# Binder swaps on a DUF1871 domain-containing protein: worked problems

The target is a DUF1871 domain-containing protein from Eubacteriales, and the binder is an antibody Fv.

Target: MLMKVRKIINEFDPLGLLPYAPPDEYEGEIRGIILFLEDNKGCDLAVLANQIFETFKRTLGVDAFRKSIEDCRQVAYKILSR

Starting binder, heavy then light chain: VH: QVQLVQSGAEVKKPGSSVKVSCKASGGFSLAFGASWVRQAPGQGLEWMGWINKKNGETNYAQKFQGRVIITADESSNTAYMELNSLKSEDTAVYYCAKNSRGYDDDTGSYYYYILSIWGQGTMVTVSS VL: DIVLTQTPLSLPVSLGDQASISCRSSQSLLHSNGDTYLHWYLQKPGQSPKLLIYKVSNRLSGVPDRFSGSGSGTDFTLKISRVEAEDLGVYFCSQTLEDPRTTFGAGTKLELK

The two are predicted to dock like this:
């Protein structure tokens, strides 16, 4: 699960930085999402999408985080897919 | 395209101040770290300081403490460096650079270590 | 402040040569988290510095594998296995042991004989 979430979140790259930077930019958010998934087994798409959105909005701030809840639904879909 | 765009070259008199701007473009943000680094002609690189735009935290090199003020304007995605009481030895190219951040599992905190994206530089000339 | 001493300050080469640049730190750059915070930048003529290697030996994406970094504690080396024209410029080592505080070595100019 950790490797899957890390890959998906790094591909998401909400600040557009990873082509220019080491791949550990989002490790804090990744770990928060993993803890949420462990505490909320079986959560649906909308719940996870909101958690992703609120995690990044909180950690990056409302001015820096420019992705939408719909973008976060796409991320949640990938995480929950087999 | 991700880039940092700095304000144009300046010529200043000793005793005056300069304020250089650095704007992020290409869809990325300066939210958690911009550093300023200068390079005198023919010389090496000298880190001046850093700001975390999100919380306004700053850290200055001891050499510049009391003369440098680093700020950020969240609404314009722009960082600024102001250097006061200019002397001829302050003649240099001034770079802004984006710090990449890492995460420390033990403390649960981010740290800001390398300079991954650099502006084009701003020449500041201090002469009588 | 942590002082970084680079040698040599000037390194004349022919294309195809191996080049080796040393960086020594006034104190260990090993952090309690197990990482070592020594980095390498290249500044080509007329350009801004560009990150090559972070944390001793990790090449940034897009950096050719002819670049390699090594070392530990206080002694570090950057090697270029076969120098190409695009590799010419000034190489700086840098440290961030006490982030965000940064210091740089004086630079090593890699230039043609």
């Amino acid at each position: 699960m950790l490797m899957k979430v890390r890959k998906i979140i790094n591909e998401f790259d909400p600040l557009g930085l990873l082509p220019y930077a080491p791949p550990d930019e989002y490790e804090g958010e990744i770990r928060g999402i993993i803890l949420f998934l462990e505490d909320n087994k079986g959560c649906d798409l909308a719940v996870l999408a909101n958690q992703i959105f609120e995690t990044f909005k909180r950690t990056l701030g409302v001015d820096a985080f420019r992705k939408s809840i719909e973008d976060c639904r796409q991320v949640a879909y990938k995480i929950l897919s087999r | 395209q991700v880039q940092l765009v700095q304000s144009g070259a300046e010529v200043k008199k000793p005793g005056s101040s300069v304020k250089v701007s650095c704007k992020a473009s290409g869809g990325f943000s300066l939210a958690f770290g911009a550093s300023w680094v200068r390079q005198a002609p023919g010389q090496g690189l000298e880190w001046m300081g850093w700001i975390n735009k999100k919380n306004g935290e700053t850290n200055y090199a001891q050499k510049f403490q009391g003369r440098v003020i680093i700020t950020a304007d969240e609404s314009s995605n722009t960082a600024y460096m102001e250097l006061n009481s200019l002397k001829s030895e302050d003649t240099a190219v001034y770079y802004c650079a984006k710090n990449s951040r890492g995460y420390d599992d033990d403390t649960g905190s981010y740290y800001y270590y390398i300079l991954s994206i650099w502006g084009q530089g701003t020449m500041v000339t201090v002469s009588s | 402040d942590i002082v970084l001493t680079q040698t040599p300050l000037s390194l004349p080469v022919s294309l195809g040569d191996q080049a080796s640049i040393s960086c020594r730190s006034s104190q260990s750059l090993l952090h309690s988290n197990g990482d070592t915070y020594l980095h390498w930048y290249l500044q080509k003529p007329g350009q801004s510095p560009k990150l090559l290697i972070y944390k001793v030996s990790n090449r940034l994406s897009g950096v050719p594998d002819r670049f390699s970094g090594s070392g530990s504690g206080t002694d570090f080396t950057l090697k270029i296995s076969r120098v190409e024209a695009e590799d010419l410029g000034v190489y700086f080592c840098s440290q961030t042991l006490e982030d965000p505080r940064t210091t740089f070595g004086a630079g090593t100019k890699l230039e043609l004989k």

Every structure and every binding outcome here is computed, and nothing has been measured. Binder residues carry the prefix H: or L: and are numbered sequentially along each chain. Each mutant is compared with the working design, which is at first the starting binder.

1. H:S100→L with H:R101→E: keep or toss, binding-wise? Toss; predicted binding worsens greatly, and the working design stands. Both residues sit in CDR-H3. H:R101 forms salt bridges with the target's E25 and E29 and hydrogen-bonds to E25 through both its backbone and its side chain, while H:S100 makes only slight contact with A21, P22 and E25. The mutant yields no reliable pose, so there are no new contacts to read. Reversing the charge beside two acidic residues is a likely cause, though the pair cannot be separated.

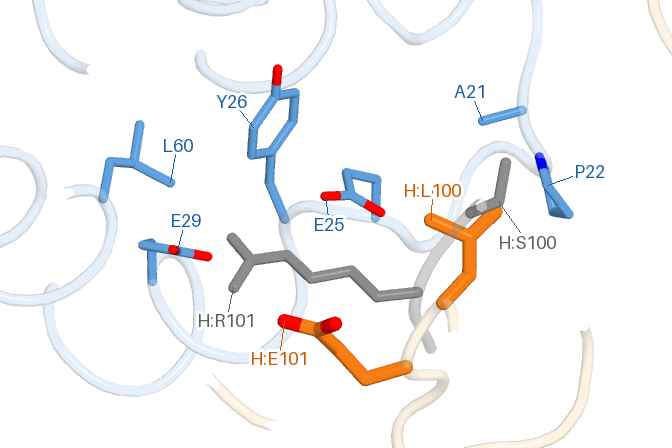
H:R101→E and H:S100→L near the target's A21, P22, E25, Y26, E29 and L60, with old side chains gray, new ones orange and the target's residues blue. These views use one predicted model apiece and draw its polar contacts as dashes; the text counts only contacts that most of the models share.

2. Report the expected binding outcome of H:L30→P with H:A34→L relative to the working design. Likely improved, so both swaps are carried forward. In CDR-H1, H:L30 has no steady target contact, but H:P30 rests against the target's L60 and G61. H:L34 touches nothing steadily, as H:A34 did before it. Nearby, the side chain of H:S29 now hydrogen-bonds to the backbone of L60, that of H:Y110 to the backbone of E25, and H:S100 bonds to E25. Contacts from H:V2 to Y20, H:F28 to L17 and H:S29 to A64 disappear. The new polar contacts may outweigh those losses, but the gain belongs to the pair.

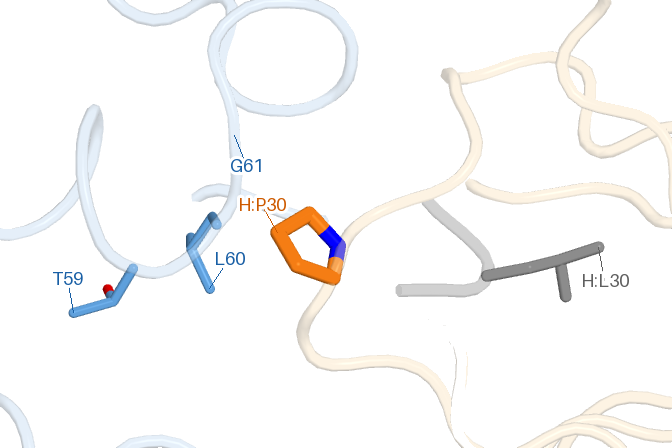
H:L30→P near the target's T59, L60 and G61, with the old binder laid onto the new pose.

3. Hypothetically, would H:G27→Q with H:S116→W make this binder worse at binding the target or better? Much worse, by prediction; the working design is unchanged. H:G27, in CDR-H1, only grazes the target's D63, A64 and R66, whereas H:Q27 settles on R66. H:S116, in CDR-H3, sits against A21, and H:W116 spreads over L17, Y20 and A21. The whole pose shifts: H:P30 loses L60 and G61, and H:Y110 loses its bond to the backbone of E25. H:F32 gains L60, and H:K54 gains bonds to the backbone of R58 and T59. Tryptophan's bulk probably displaces the binder, though H:G27→Q may contribute.

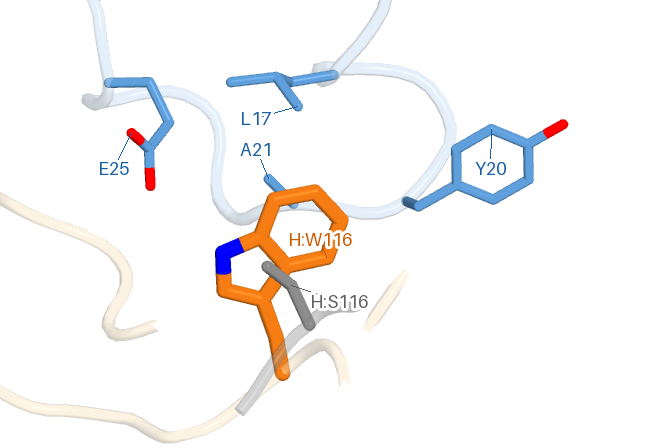
H:S116→W near the target's L17, Y20, A21 and E25.

4. Is complex formation with the target favoured or disfavoured by H:S29→Y with H:Y103→M? Strongly disfavoured, according to the prediction, and neither swap is kept. The hydrogen bond from H:S29 to the backbone of the target's L60 gives way to packing by H:Y29 on L15, L60 and A64. In CDR-H3, H:M103 still covers E27 and G28 but no longer reaches R31. H:R101 loses its salt bridge with E25 and its side chain's bond to that residue's backbone, and H:P30 leaves G61. H:Y113 does gain a bond to D24. The weakened charge pairing at E25 plausibly matters most, but which swap causes it is unclear.

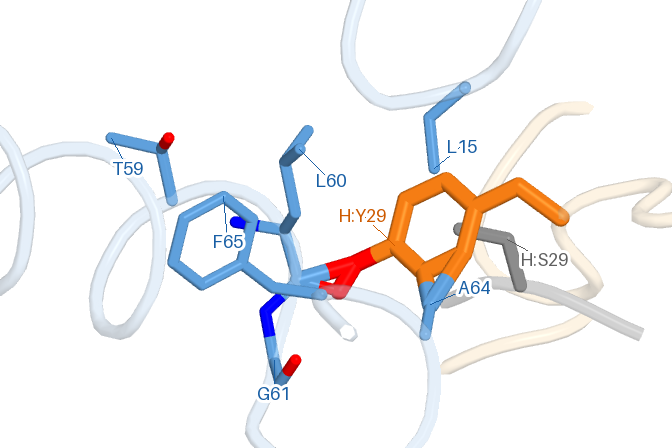
H:S29→Y near the target's L15, T59, L60, G61, A64 and F65, with the old binder laid onto the new pose.

5. What happens to affinity for the target when H:I114→V is introduced into the binder? Predicted affinity rises, and the swap joins the working design. This CDR-H3 residue lies against the target's P22 both before and after, so a slightly smaller nonpolar side chain preserves the contact. The one listed gain is next door, where H:Y113 now hydrogen-bonds to D24. That bond may account for some of the improvement. This swap was made alone, so the credit is its own.

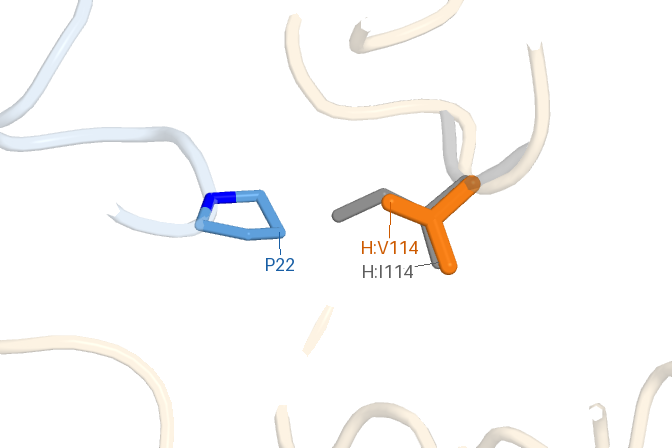
H:I114→V near the target's P22.

6. H:N99→Y: keep or toss, binding-wise? Toss; predicted binding worsens, and asparagine stays. H:N99 is in CDR-H3, beside the important H:K98, which pairs with the target's E25. Position 99 itself has only a marginal contact with E25, and tyrosine's is no better. No other contact is listed as changing, so the contacts do not explain the loss. What the mutant does show is that a large aromatic side chain earns nothing here.

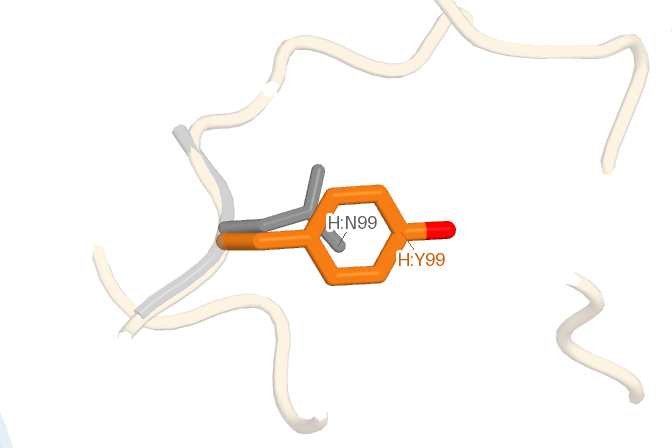
H:N99→Y, with no target residue close enough to be drawn.

7. Report the expected binding outcome of H:K53→P with L:T102→S relative to the working design. Likely impaired, so the working design stays put. H:K53 lies in CDR-H2 and L:T102 in CDR-L3, and neither has a steady target contact before or after its swap. The visible losses are in CDR-H1: H:P30 no longer meets the target's G61, and H:F32 no longer meets L15. Any effect therefore seems indirect, and the contacts do not show which swap is responsible.

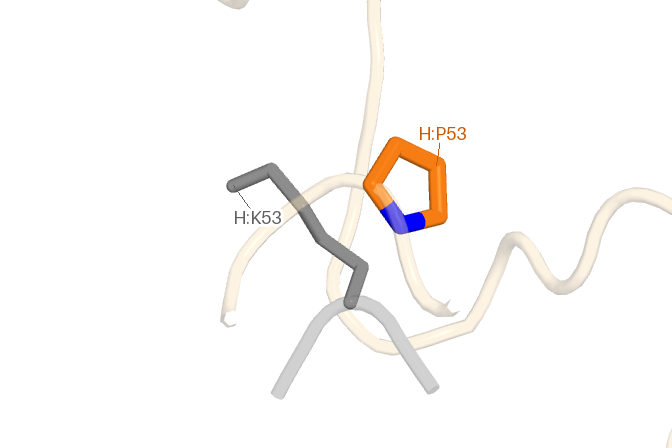
H:K53→P, with no target residue close enough to be drawn.

8. Hypothetically, would H:S116→Y make this binder worse at binding the target or better? Much worse, the model predicts, and serine is retained. H:S116 rests on the target's A21, while H:Y116 reaches Y20, A21 and P22. The neighbours rearrange: H:Q1 loses its hydrogen bond and packing with Y20, and H:V2 moves from L17 to Y20. H:F28 picks up L17, and H:S29 picks up A64. More contact from the swapped residue has not meant better binding. As this swap stands alone, the likely lesson is that the site has little room for a large side chain.

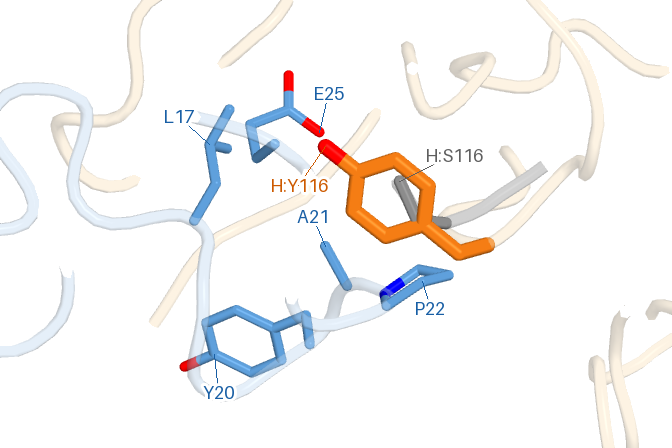
H:S116→Y near the target's L17, Y20, A21, P22 and E25.

9. Is complex formation with the target favoured or disfavoured by H:Y113→N, H:V114→L and L:L60→Y together? Strongly disfavoured, by prediction; all three are dropped. In the working design H:Y113 packs against the target's P22 and hydrogen-bonds to D24, H:V114 also lies on P22, and L:L60, in CDR-L2, covers Y20, A21 and P22. The mutant gives no dependable pose, so its contacts cannot be read. Replacing aromatic H:Y113 with small, polar asparagine may weaken the cover over P22, but three swaps at once leave the blame unassigned.

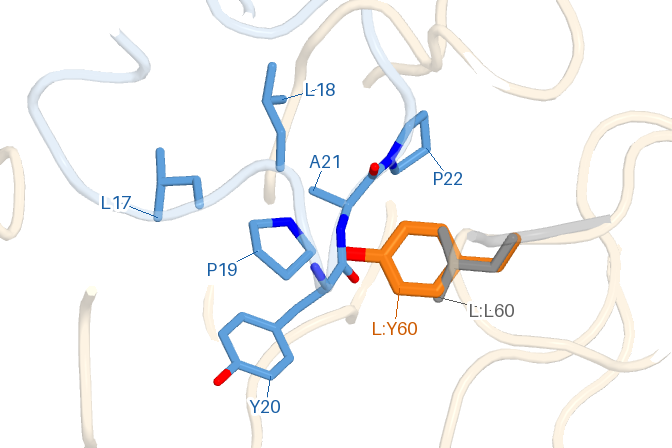
L:L60→Y near the target's L17, L18, P19, Y20, A21 and P22, with the mutant laid onto the earlier design's pose.

10. What happens to affinity for the target when H:G27→P is introduced into the binder? Predicted affinity falls, and glycine remains. H:G27 merely brushes the target's D63, A64 and R66, and H:P27 makes firmer contact with A64 and R66. Meanwhile H:P30 loses both L60 and G61, and H:V2 loses L17. The local gain apparently costs more than it brings, perhaps because the larger residue disturbs its neighbours.

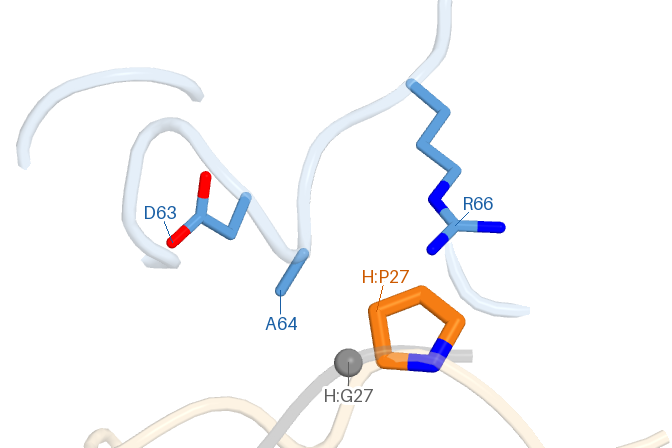
H:G27→P near the target's D63, A64 and R66.

11. H:P30→I: keep or toss, binding-wise? Toss; binding is predicted to worsen, and proline stays. H:P30 sits on the target's L60 and G61, but H:I30 has no steady contact. H:Q1 loses its hydrogen bond and packing with Y20, and H:V2 trades L17 for Y20. H:F28 gains L17 and H:F32 gains L60, without rescuing the mutant. Isoleucine is nonpolar too, so a greasy side chain alone is evidently not enough at this position.

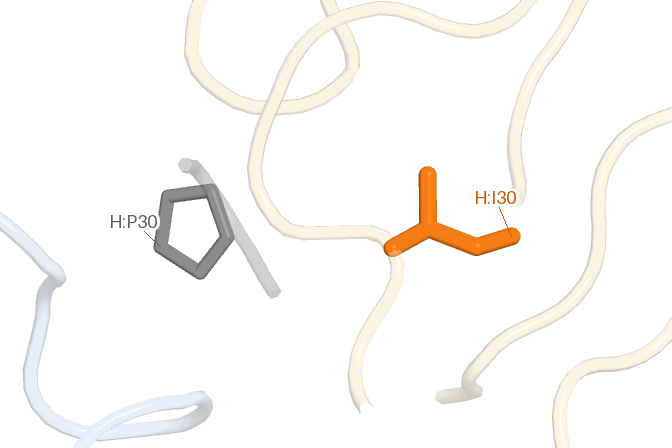
H:P30→I, with the old binder laid onto the new pose and no target residue close enough to be drawn.

12. Report the expected binding outcome of H:G27→Y with H:S100→K relative to the working design. Likely far weaker, so the working design holds. H:G27 has only its light touch on the target's D63, A64 and R66, while H:S100 hydrogen-bonds to E25. No trustworthy pose emerges for the mutant. Lysine's positive charge should suit acidic E25, so charge is not the obvious culprit. Both new side chains are much larger than the old, and crowding is a possible reason.

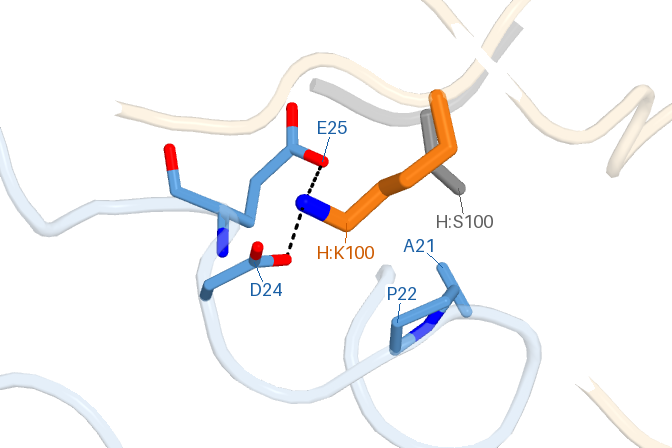
H:S100→K near the target's A21, P22, D24 and E25.

13. Hypothetically, would H:P30→F with H:S100→G make this binder worse at binding the target or better? Worse, as predicted, and both original residues stay. H:F30 has no steady contact, so the hold on the target's L60 and G61 is gone. H:G100 has no side chain to hydrogen-bond with E25 and only skims it. H:F32 also loses L15, and H:Y110 loses its bond to the backbone of G28. Lost polar contact at E25 probably contributes, alongside the change at position 30.

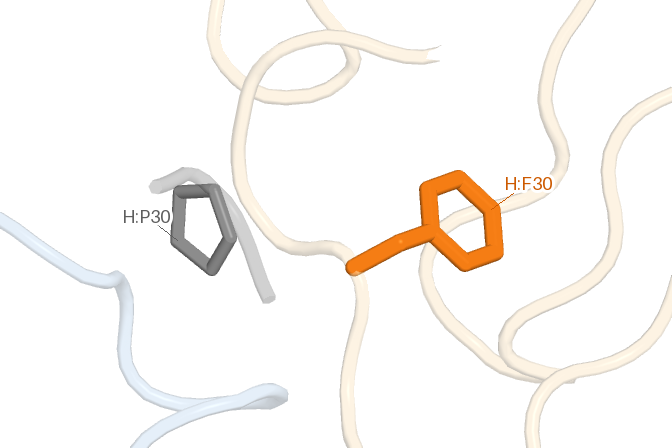
H:P30→F, with the old binder laid onto the new pose and no target residue close enough to be drawn.

14. Is complex formation with the target favoured or disfavoured by H:P30→T with L:L60→S? Strongly disfavoured, the prediction says; neither is adopted. H:T30 loses the target's L60 and G61. L:S60 keeps only a faint contact with Y20, where L:L60 covered Y20, A21 and P22. H:Q1 lets go of Y20, and H:V2 swaps L17 for Y20, while H:F28 gains L17 and H:S29 gains A64. A small polar serine is likely a poor cover for this largely nonpolar patch, though the threonine shares the suspicion.

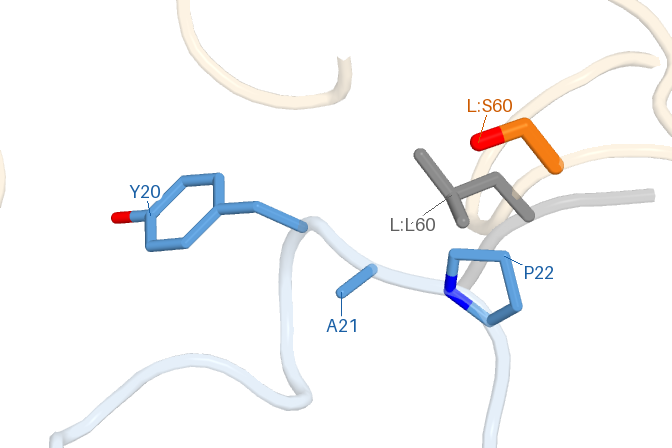
L:L60→S near the target's Y20, A21 and P22.

15. What happens to affinity for the target when H:Y113→F, L:K55→R and L:L60→I are introduced into the binder together? Predicted affinity rises, and all three enter the working design. H:F113 stays on the target's P22 but gives up the hydrogen bond to D24. L:R55, in CDR-L2, forms a salt bridge with D24, which L:K55 had only grazed. L:I60 covers Y20, A21 and P22 just as leucine did. H:Y110 also packs on E25 and bonds to the backbone of E27, and L:S61 reaches P19. The new charge pair at D24 may offset the lost hydrogen bond, but the credit is shared.

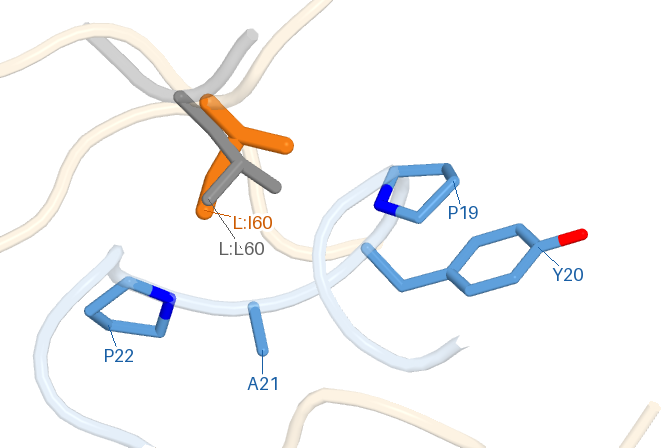
L:L60→I near the target's P19, Y20, A21 and P22.

16. H:P30→Y with H:R101→H: keep or toss, binding-wise? Toss; binding is predicted to be far worse. H:Y30 finds no steady contact. H:H101 still packs on the target's E25 and bonds to its backbone, but the salt bridges with E25 and E29 and the binder's own backbone bond to E25 are gone. H:S29 loses the backbone of L60, H:F32 loses L15, and H:Y110 loses the backbone of E25. H:V2 gains Y20, H:F28 gains L17 and H:Y103 gains a bond to R31. Histidine, usually neutral near physiological pH, is probably a weak stand-in for arginine's charge, with H:P30→Y a possible accomplice.

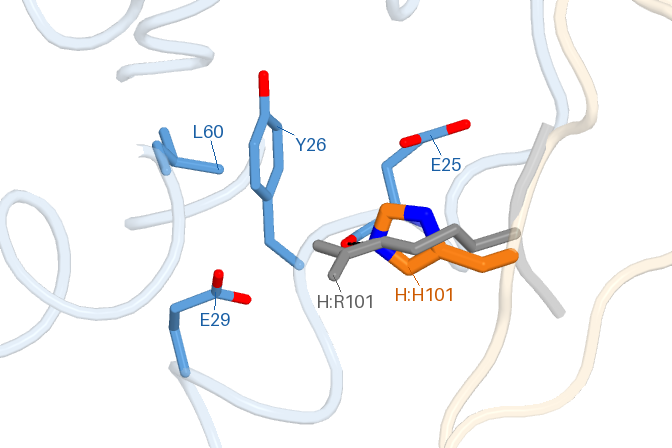
H:R101→H near the target's E25, Y26, E29 and L60.

17. Report the expected binding outcome of H:G27→N, H:R101→L and L:I60→T together relative to the working design. Likely far poorer, so none is carried forward. The swaps touch three places: the light contact of H:G27 with the target's D63, A64 and R66, the salt bridges from H:R101 to E25 and E29, and the cover L:I60 gives Y20, A21 and P22. No pose is reliable enough to show what replaces them. Leucine cannot pair with acidic residues, which is a likely part of the loss, but the three effects remain tangled.

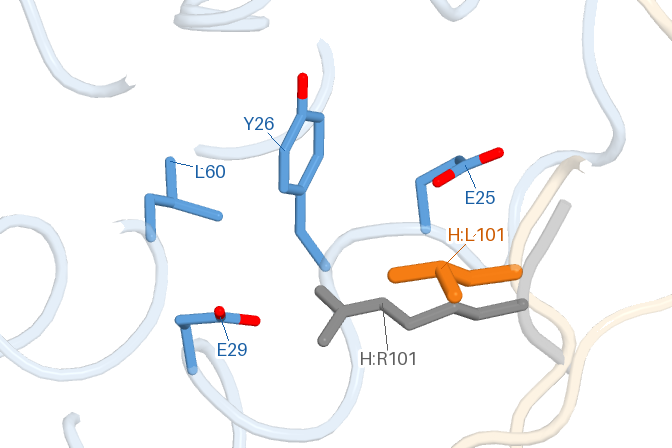
H:R101→L near the target's E25, Y26, E29 and L60.

The overall best is therefore the working design after problem 15, carrying H:L30→P, H:A34→L, H:Y113→F, H:I114→V, L:K55→R and L:L60→I. It is predicted to bind far better than the starting binder.

Final binder, heavy then light chain: VH: QVQLVQSGAEVKKPGSSVKVSCKASGGFSPAFGLSWVRQAPGQGLEWMGWINKKNGETNYAQKFQGRVIITADESSNTAYMELNSLKSEDTAVYYCAKNSRGYDDDTGSYYYFVLSIWGQGTMVTVSS VL: DIVLTQTPLSLPVSLGDQASISCRSSQSLLHSNGDTYLHWYLQKPGQSPKLLIYRVSNRISGVPDRFSGSGSGTDFTLKISRVEAEDLGVYFCSQTLEDPRTTFGAGTKLELK

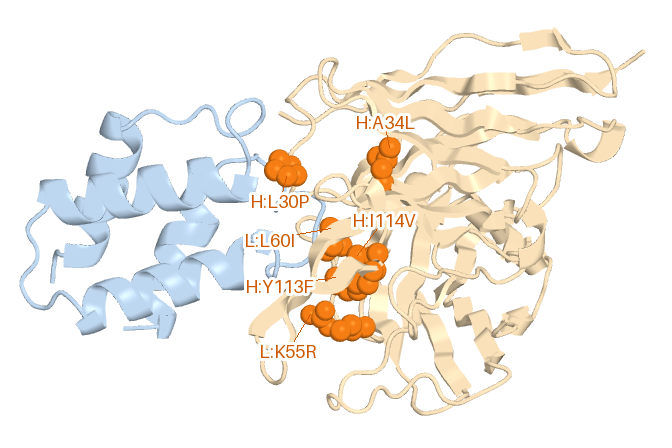
The whole final complex, with the target pale blue, the binder pale orange and the side chains that differ from the start shown as orange spheres.

What does this target want from a binder? The predictions favor positive charge facing its acidic stretch. H:R101 pairs with E25 and E29, and H:K98 with E25; glutamate, histidine and leucine at 101 all appear in much weaker mutants, though always with companions. L:R55 suits D24, and acidic H:D105 suits the target's R31. H:Y103 and H:Y110 add aromatic and polar contacts along the same helix.

Around Y20, A21 and P22, the predictions favor modest nonpolar side chains: valine at H:114, phenylalanine at H:113, and leucine or isoleucine at L:60. Tyrosine, serine and threonine at L:60 occur only in losing combinations. H:S116 should stay small, since tyrosine alone is strongly penalized and tryptophan fares badly in a pair.

Near L60 and G61, proline at H:30 is the best choice seen. Isoleucine loses alone, and phenylalanine, threonine and tyrosine lose in company. H:G27 is best left as glycine, since proline alone hurts and no larger residue tried there appears in a winner. H:S100 is also best kept, with its bond to E25, although its replacements were never tested alone. Above all, a swap that adds contact at its own position can still lose if its neighbours let go.